Interviewer: The target is an mRNA interferase from Gammaproteobacteria: MAYKRGGIYLANFNPSKGTEAGKIRPCVVMQSDLLNEAGHPSTTVLPLTTQLIDDAAPLRYRINSRDNLKTDSDIMLDQTRTIDNQRIKGNILTSLSNAEIIEVEMLWQTVLGFD

The starting minibinder is: MKEVKFDEKFEKAVEEHFEILFLLRALNLMEDEEFEEIYEKNVKWLMKVLEKMMSKEEAEKTVKRILEKAKEAVAKRQ

This is the structural model for those sequences.
């Protein structure tokens, strides 16, 4: 099954530089579904953390627990990773709404310096 | 696996994917070994997709164009 943009999945970030991002963490898929549906072998993701920081936009976007995401989390917009699809594990935990995807994308583009 | 339609939207999605990959490397947010592994795998994948619909020579030229555009985009962002 193809991964979906805005879907949140567990991923293995080990081994990593700096070790903080080397854990198994939830991550949100930001990659275009055009690539996901075509079988692209790697995926661009943003990891989540339960170490919450209030008022940290554009670096953090708060997602409350829901579905199989059991703990309130921040999407870390400054921790973009491109990872091999084999690092993504299991079924979808939850999905961002369309409105949430738009908000995350806006913050993400700001952090990456796109326009 | 869905059949690939190589149109302007798909090419832009591929270009943006490489742009992000190059940006992560330029910002020193990806180790050299991980970058090279992902880069080579992605280029091979793109070649296989393109060779289903054009000659190998044309596919190589198309991949080169996409990579050059992605590198130029990263350079403009400083």
């Amino acid at each position: 099954m193809a991964y979906k943009r805005g879907g949140i999945y567990l991923a293995n970030f080990n081994p990593s530089k700096g070790t903080e991002a080397g854990k198994i963490r939830p991550c949100v898929v930001m990659q275009s579904d055009l690539l996901n549906e075509a079988g692209h072998p790697s995926t661009t993701v943003l990891p989540l953390t339960t170490q919450l920081i209030d008022d940290a936009a554009p670096l953090r976007y708060r997602i409350n627990s829901r579905d199989n995401l059991k703990t309130d989390s921040d999407i870390m917009l400054d921790q973009t990773r491109t990872i091999d699809n084999q690092r993504i594990k299991g079924n979808i935990l939850t999905s961002l709404s369309n409105a949430e995807i738009i908000e995350v994308e806006m913050l993400w583009q700001t952090v990456l310096g796109f326009d | 696996m869905k059949e690939v339609k190589f149109d302007e939207k798909f090419e832009k999605a591929v270009e943006e994917h490489f742009e992000i990959l190059f940006l992560l490397r330029a910002l020193n947010l990806m180790e050299d070994e991980e970058f090279e592994e992902i880069y080579e795998k992605n280029v091979k994948w793109l070649m296989k997709v393109l060779e289903k619909m054009m000659s190998k020579e044309e596919a190589e030229k198309t991949v080169k164009r996409i990579l050059e555009k992605a590198k130029e985009a990263v350079a403009k962002r400083q």

Designer: Every structure and binding outcome here is computed, not measured.

Interviewer: The first variant combines F10I, H17L and L21F in the binder's first helix. F10 rests on target L34, L35 and A38, L21 touches target T82, and H17 hydrogen-bonds to target Q31 and S42. Is this predicted to bind better?

Designer: No, far worse, with no reliable placement on the target. Losing an aromatic ring and histidine's hydrogen bonds together may be too much, but no single replacement can be blamed.

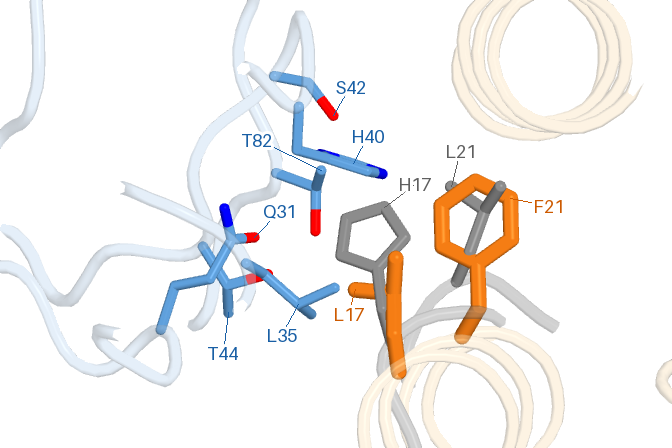
H17L and L21F near target Q31, L35, S42 and T82, with old side chains gray, new ones orange and target residues blue. These views use one predicted model apiece and draw its polar contacts as dashes; only those that persist from model to model count as bonds in the text.

Interviewer: Suppose the binder has E31K, in a loop touching target K17. Does predicted binding suffer?

Designer: No, it stays about the same. Lysine still touches K17, suggesting that charge matters little here. The starting design remains the parent sequence.

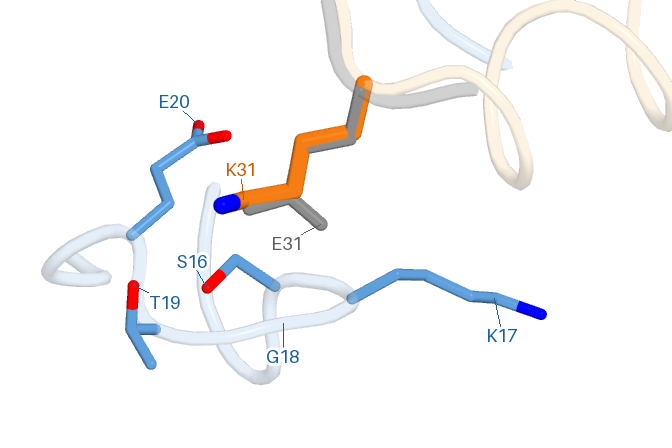
E31K beside target S16, K17 and E20.

Interviewer: L24 in the first helix lies against target T80 and R81. Is L24Q modelled as weaker or stronger?

Designer: Stronger, and it becomes the parent sequence. Glutamine keeps those contacts and hydrogen-bonds to both the backbone and side chain of target T82. Its amide probably suits this polar strand, whose hydrogen-bonding groups leucine cannot satisfy.

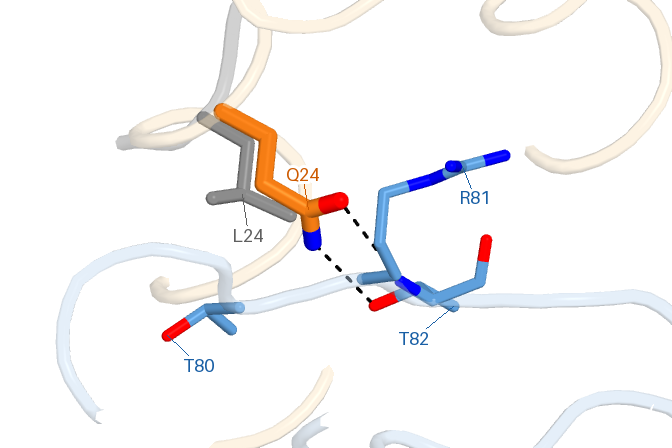
L24Q beside target T80, R81 and T82.

Interviewer: Next come M1E, I20Y and M30V. Binder M1 touches target A38, I20 meets target W108, and M30 grazes target T82. Is that a predicted improvement?

Designer: No, it is worse. Y20 adds target T44 and L112 and hydrogen-bonds to Q109, but E1 and V30 make no lasting contact. Binder Q24 also loses its bond to the T82 side chain, so the bulky tyrosine may disturb its neighbours, though the replacements aren't separated.

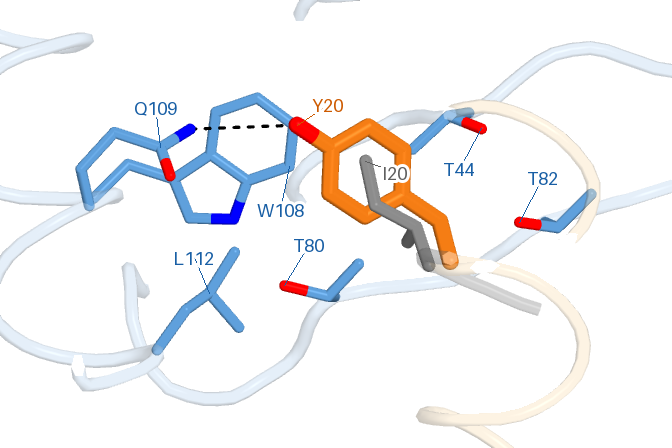
I20Y among target T44, W108, Q109 and L112.

Interviewer: E34 in the binder's second helix forms a salt bridge with target R81. Would E34R hurt predicted binding?

Designer: Yes, it is poorer. Arginine hydrogen-bonds to the backbone of target P15, but brings positive charge close to target R81 and R87. Repulsion is the likely cost.

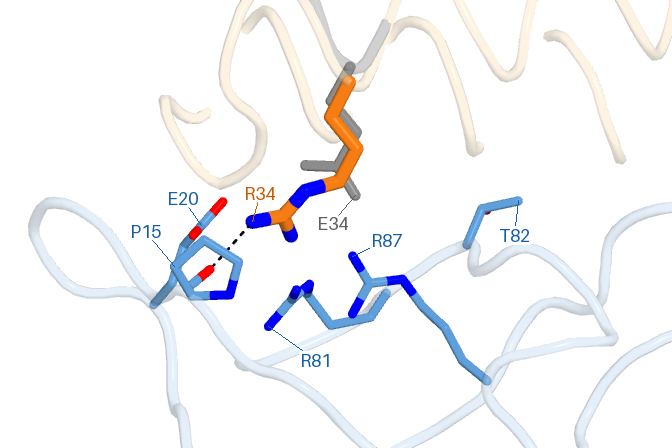
E34R near target P15, R81 and R87.

Interviewer: And E34D, shortening that same bridging side chain: weaker or stronger?

Designer: Probably neither; the predictions are roughly equal, so E34 stays. Aspartate gives up the bridge and hydrogen-bonds to target S16. The bridge seems replaceable, which supports repulsion as arginine's problem.

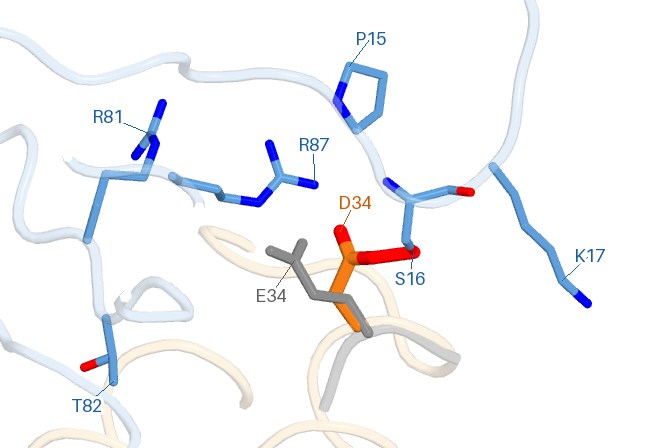
E34D near target S16, R81 and R87.

Interviewer: Take H17F, N28G and N42S. Binder H17 bonds to target Q31 and S42, N42 bonds to target S42 and touches H40, and N28 has no lasting contact. Does the model prefer this variant?

Designer: Yes, and all three are carried forward. F17 lies against target L35, H40, S42 and T82, while the binder's new S42 hydrogen-bonds to target H40. G28 stays off the interface. A broad ring may fill this site well enough to outweigh histidine's lost bonds, but the credit is shared.

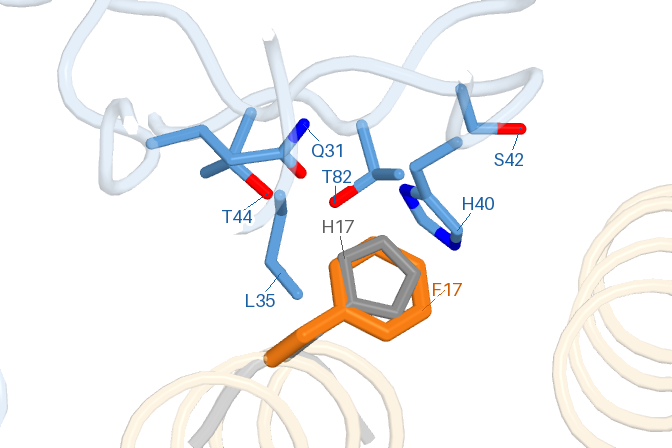
H17F among target L35, H40, S42 and T82.

Interviewer: Suppose F10M and E19W are present. F10 covers target L34, L35 and A38, and E19 touches target F114. Is the binder expected to be poorer?

Designer: No, about as good, and the parent sequence stays. M10 keeps only L34, while W19 reaches target L112 as well as F114. Both may be tolerable, or a gain may offset a loss.

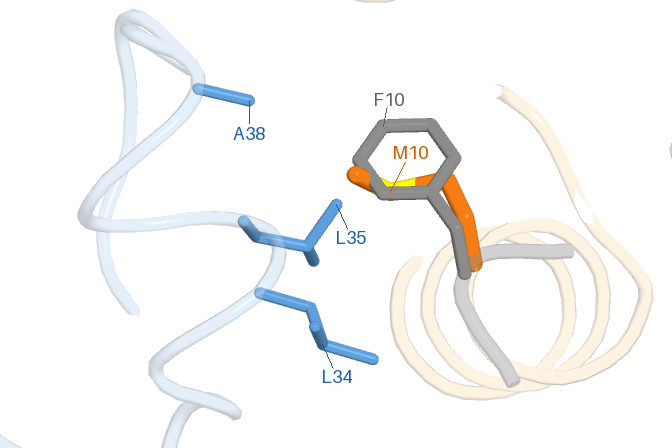
F10M beside target L34, L35 and A38.

Interviewer: What about F10R with E34L? F10 covers that same patch, and E34 now just brushes target R81 and T82. Weaker or stronger?

Designer: Much weaker, by prediction. R10 touches only target L34, and the binder's new leucine has no steady partner. Methionine also lost coverage at position 10, so placing charge against a hydrophobic patch may be the difference, although removing the acid could contribute.

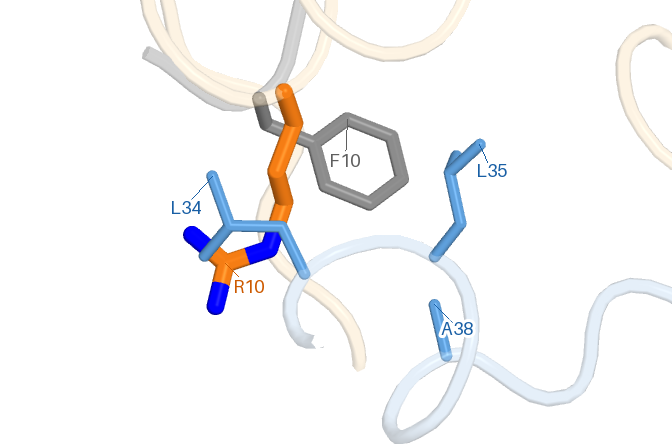
F10R beside target L34, L35 and A38.

Interviewer: Now F17N and W45L. F17 contacts target L35, H40, S42 and T82. W45, in the second helix, spans target L35 and A38 through P41, hydrogen-bonding to the backbone of A38 and G39. Is this a better binder in the model?

Designer: No, a far poorer one. N17 hydrogen-bonds to target H40 and T44 but covers less surface. L45 retains only G39, H40 and P41, without the backbone bonds. The new polar contacts apparently cannot make up for removing both rings.

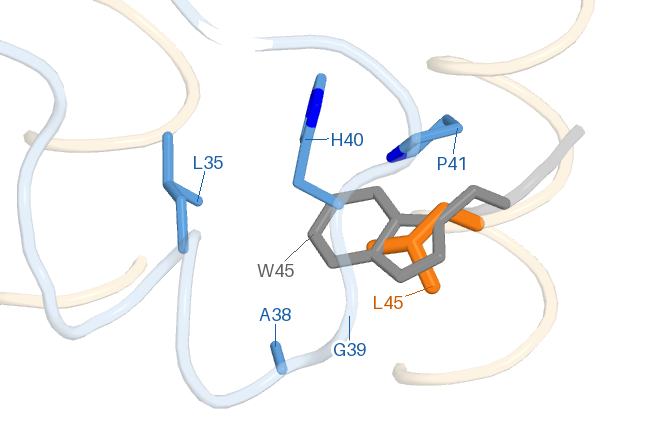
W45L beside target L35 and A38 through P41.

Interviewer: Suppose we pair M1I with W45A. Binder M1 skims target E37, A38 and G39, beside the loop W45 covers. Does predicted binding fall?

Designer: Yes, sharply. I1 touches target A38, but A45 reaches only P41. The likelier cause is losing tryptophan, which offers both a wide surface and a ring NH for hydrogen bonding.

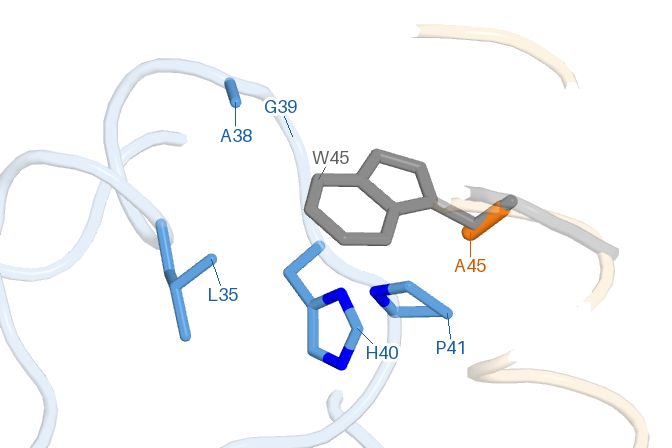
W45A beside target L35 and A38 through P41.

Interviewer: Then M1Y with E19I, where M1 skims that same stretch and E19 touches target F114. Which way does the prediction go?

Designer: Stronger, giving a new parent sequence. Y1 settles against target A38 and G39, and I19 keeps the F114 contact. Tyrosine may cover the loop more firmly, and isoleucine plausibly suits an aromatic neighbour better than an acid does. Either could supply the gain.

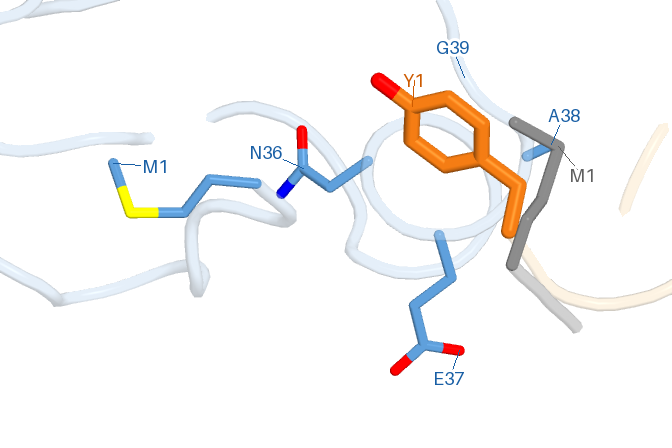
M1Y near target E37, A38 and G39.

Interviewer: Consider Y39K, K61R and R77L. Of these binder residues, only R77, in the third helix, steadily touches the target, at F114. Is binding predicted to improve?

Designer: No, it is on par, and none is kept. L77 still meets F114, while K39 and R61 stay off the interface. Leucine presumably does what the hydrocarbon part of arginine did.

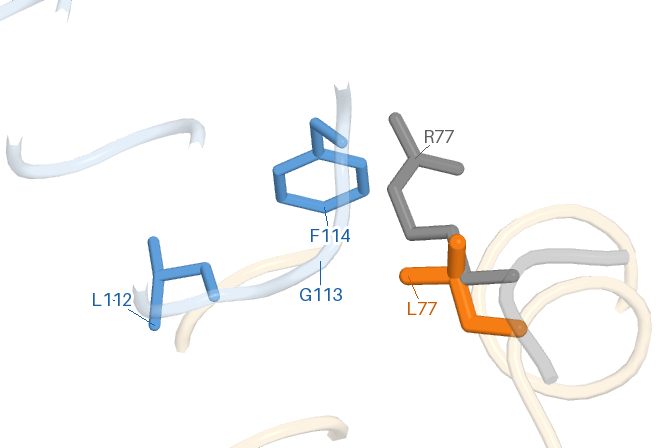
R77L near target L112, G113 and F114.

Interviewer: Suppose I38L accompanies W45L. Binder I38 touches target T82, and W45 grips the target loop around G39. Is this expected to be poorer?

Designer: Yes, far poorer, with no dependable bound arrangement. I38L may contribute, but every variant lacking W45 has dropped steeply, which points to tryptophan as an anchor.

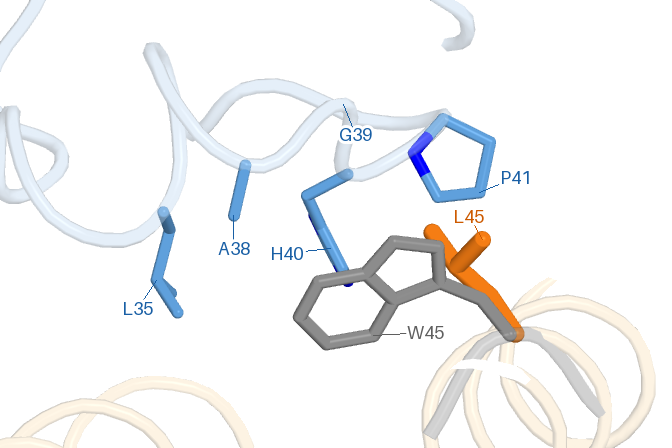
W45L near target A38 through P41, with the variant laid onto the earlier design's pose.

Interviewer: Binder L21 only grazes target T82. Is L21I computed to be weaker or stronger?

Designer: Roughly equal, so L21 stays. Isoleucine sits more firmly against T82, while binder S42 loses its packing against target H40. Either similarly sized hydrophobic residue seems adequate.

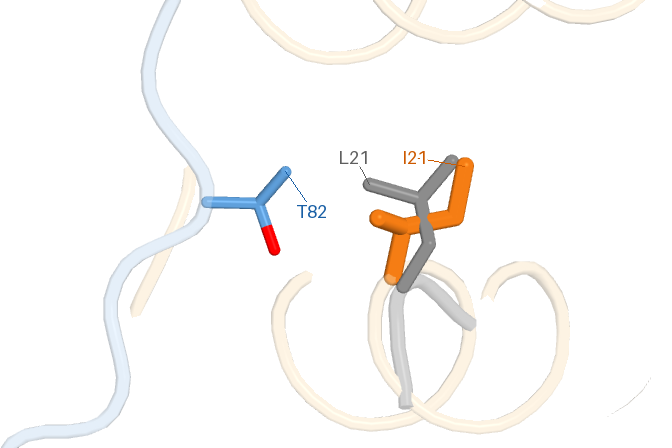
L21I beside target T82.

Interviewer: Next are V14L, M30I and A73V. Binder V14 lightly touches target L35, M30 brushes target T82, and A73 has no steady contact. Is this predicted to be better?

Designer: Yes, and it becomes the parent sequence. The longer L14 presses against L35, plausibly improving hydrophobic coverage. I30 still only brushes T82, and V73 stays off the target. Some other contacts fade, including binder W45 with L35, so the contacts explain the gain only partly.

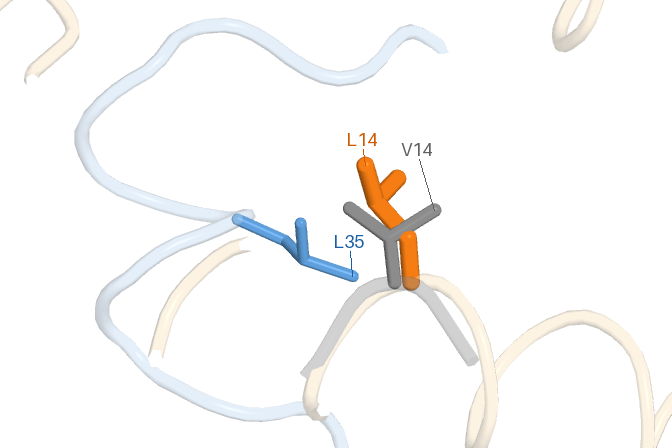
V14L beside target L35.

Interviewer: Suppose we add L29D and E36R. Binder L29 skims target D78, T80 and R81, and E36 has no lasting partner. Does predicted binding worsen?

Designer: No, it is about the same, and neither is kept. D29 and R36 make no steady target contact, and small gains and losses elsewhere may cancel.

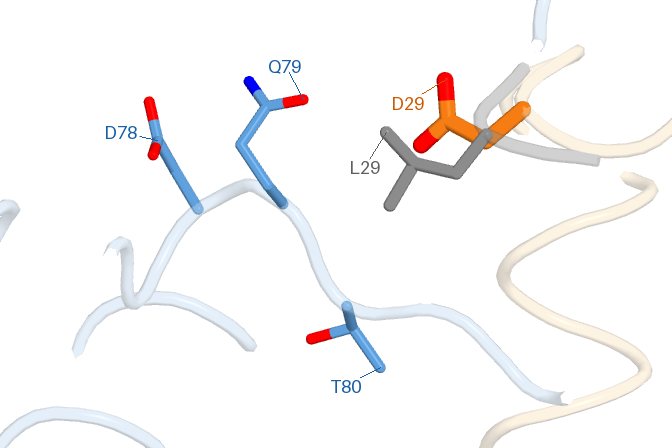
L29D near target D78, Q79 and T80.

Interviewer: Which design comes out best overall?

Designer: The one carrying M1Y, V14L, H17F, E19I, L24Q, N28G, M30I, N42S and A73V. It has a confidently modelled interface and is predicted to bind far better than the start: YKEVKFDEKFEKALEEFFIILFLQRALGLIEDEEFEEIYEKSVKWLMKVLEKMMSKEEAEKTVKRILEKAKEVVAKRQ

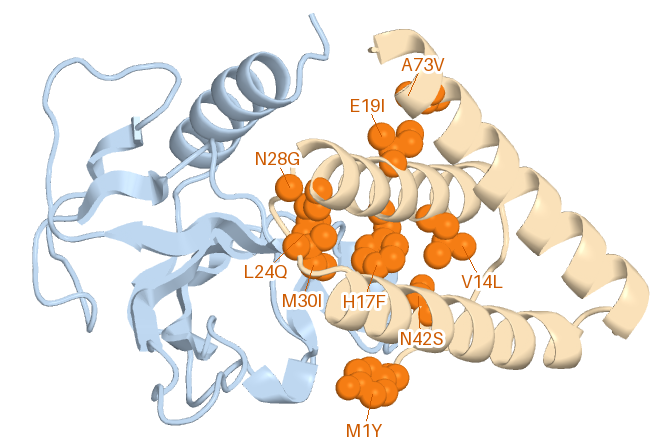
The final complex, with target pale blue, binder pale orange and side chains that differ from the start as orange spheres.

Interviewer: What does this target want from a binder?

Designer: The predictions favor hydrophobic cover for target L34, L35 and A38, supplied by binder F10, A13 and L14, with aromatic F17 reaching from L35 to H40 and T82. They favor W45 across the target's G39 to P41 loop, with Y1 alongside, and nonpolar I19, I20 and L23 against target W108, L112 and F114.

Polar groups fit where they have partners. Binder Q24, the clearest individual gain, hydrogen-bonds to target T82, and binder S42 bonds to target H40. Binder E34 pairs with target R81, and binder K41 with target D84.

The predictions argue against positive charge at binder position 34. Less directly, since those replacements come in combinations, they also argue against shrinking W45, charging position 10, or putting a smaller, nonaromatic side chain at position 17.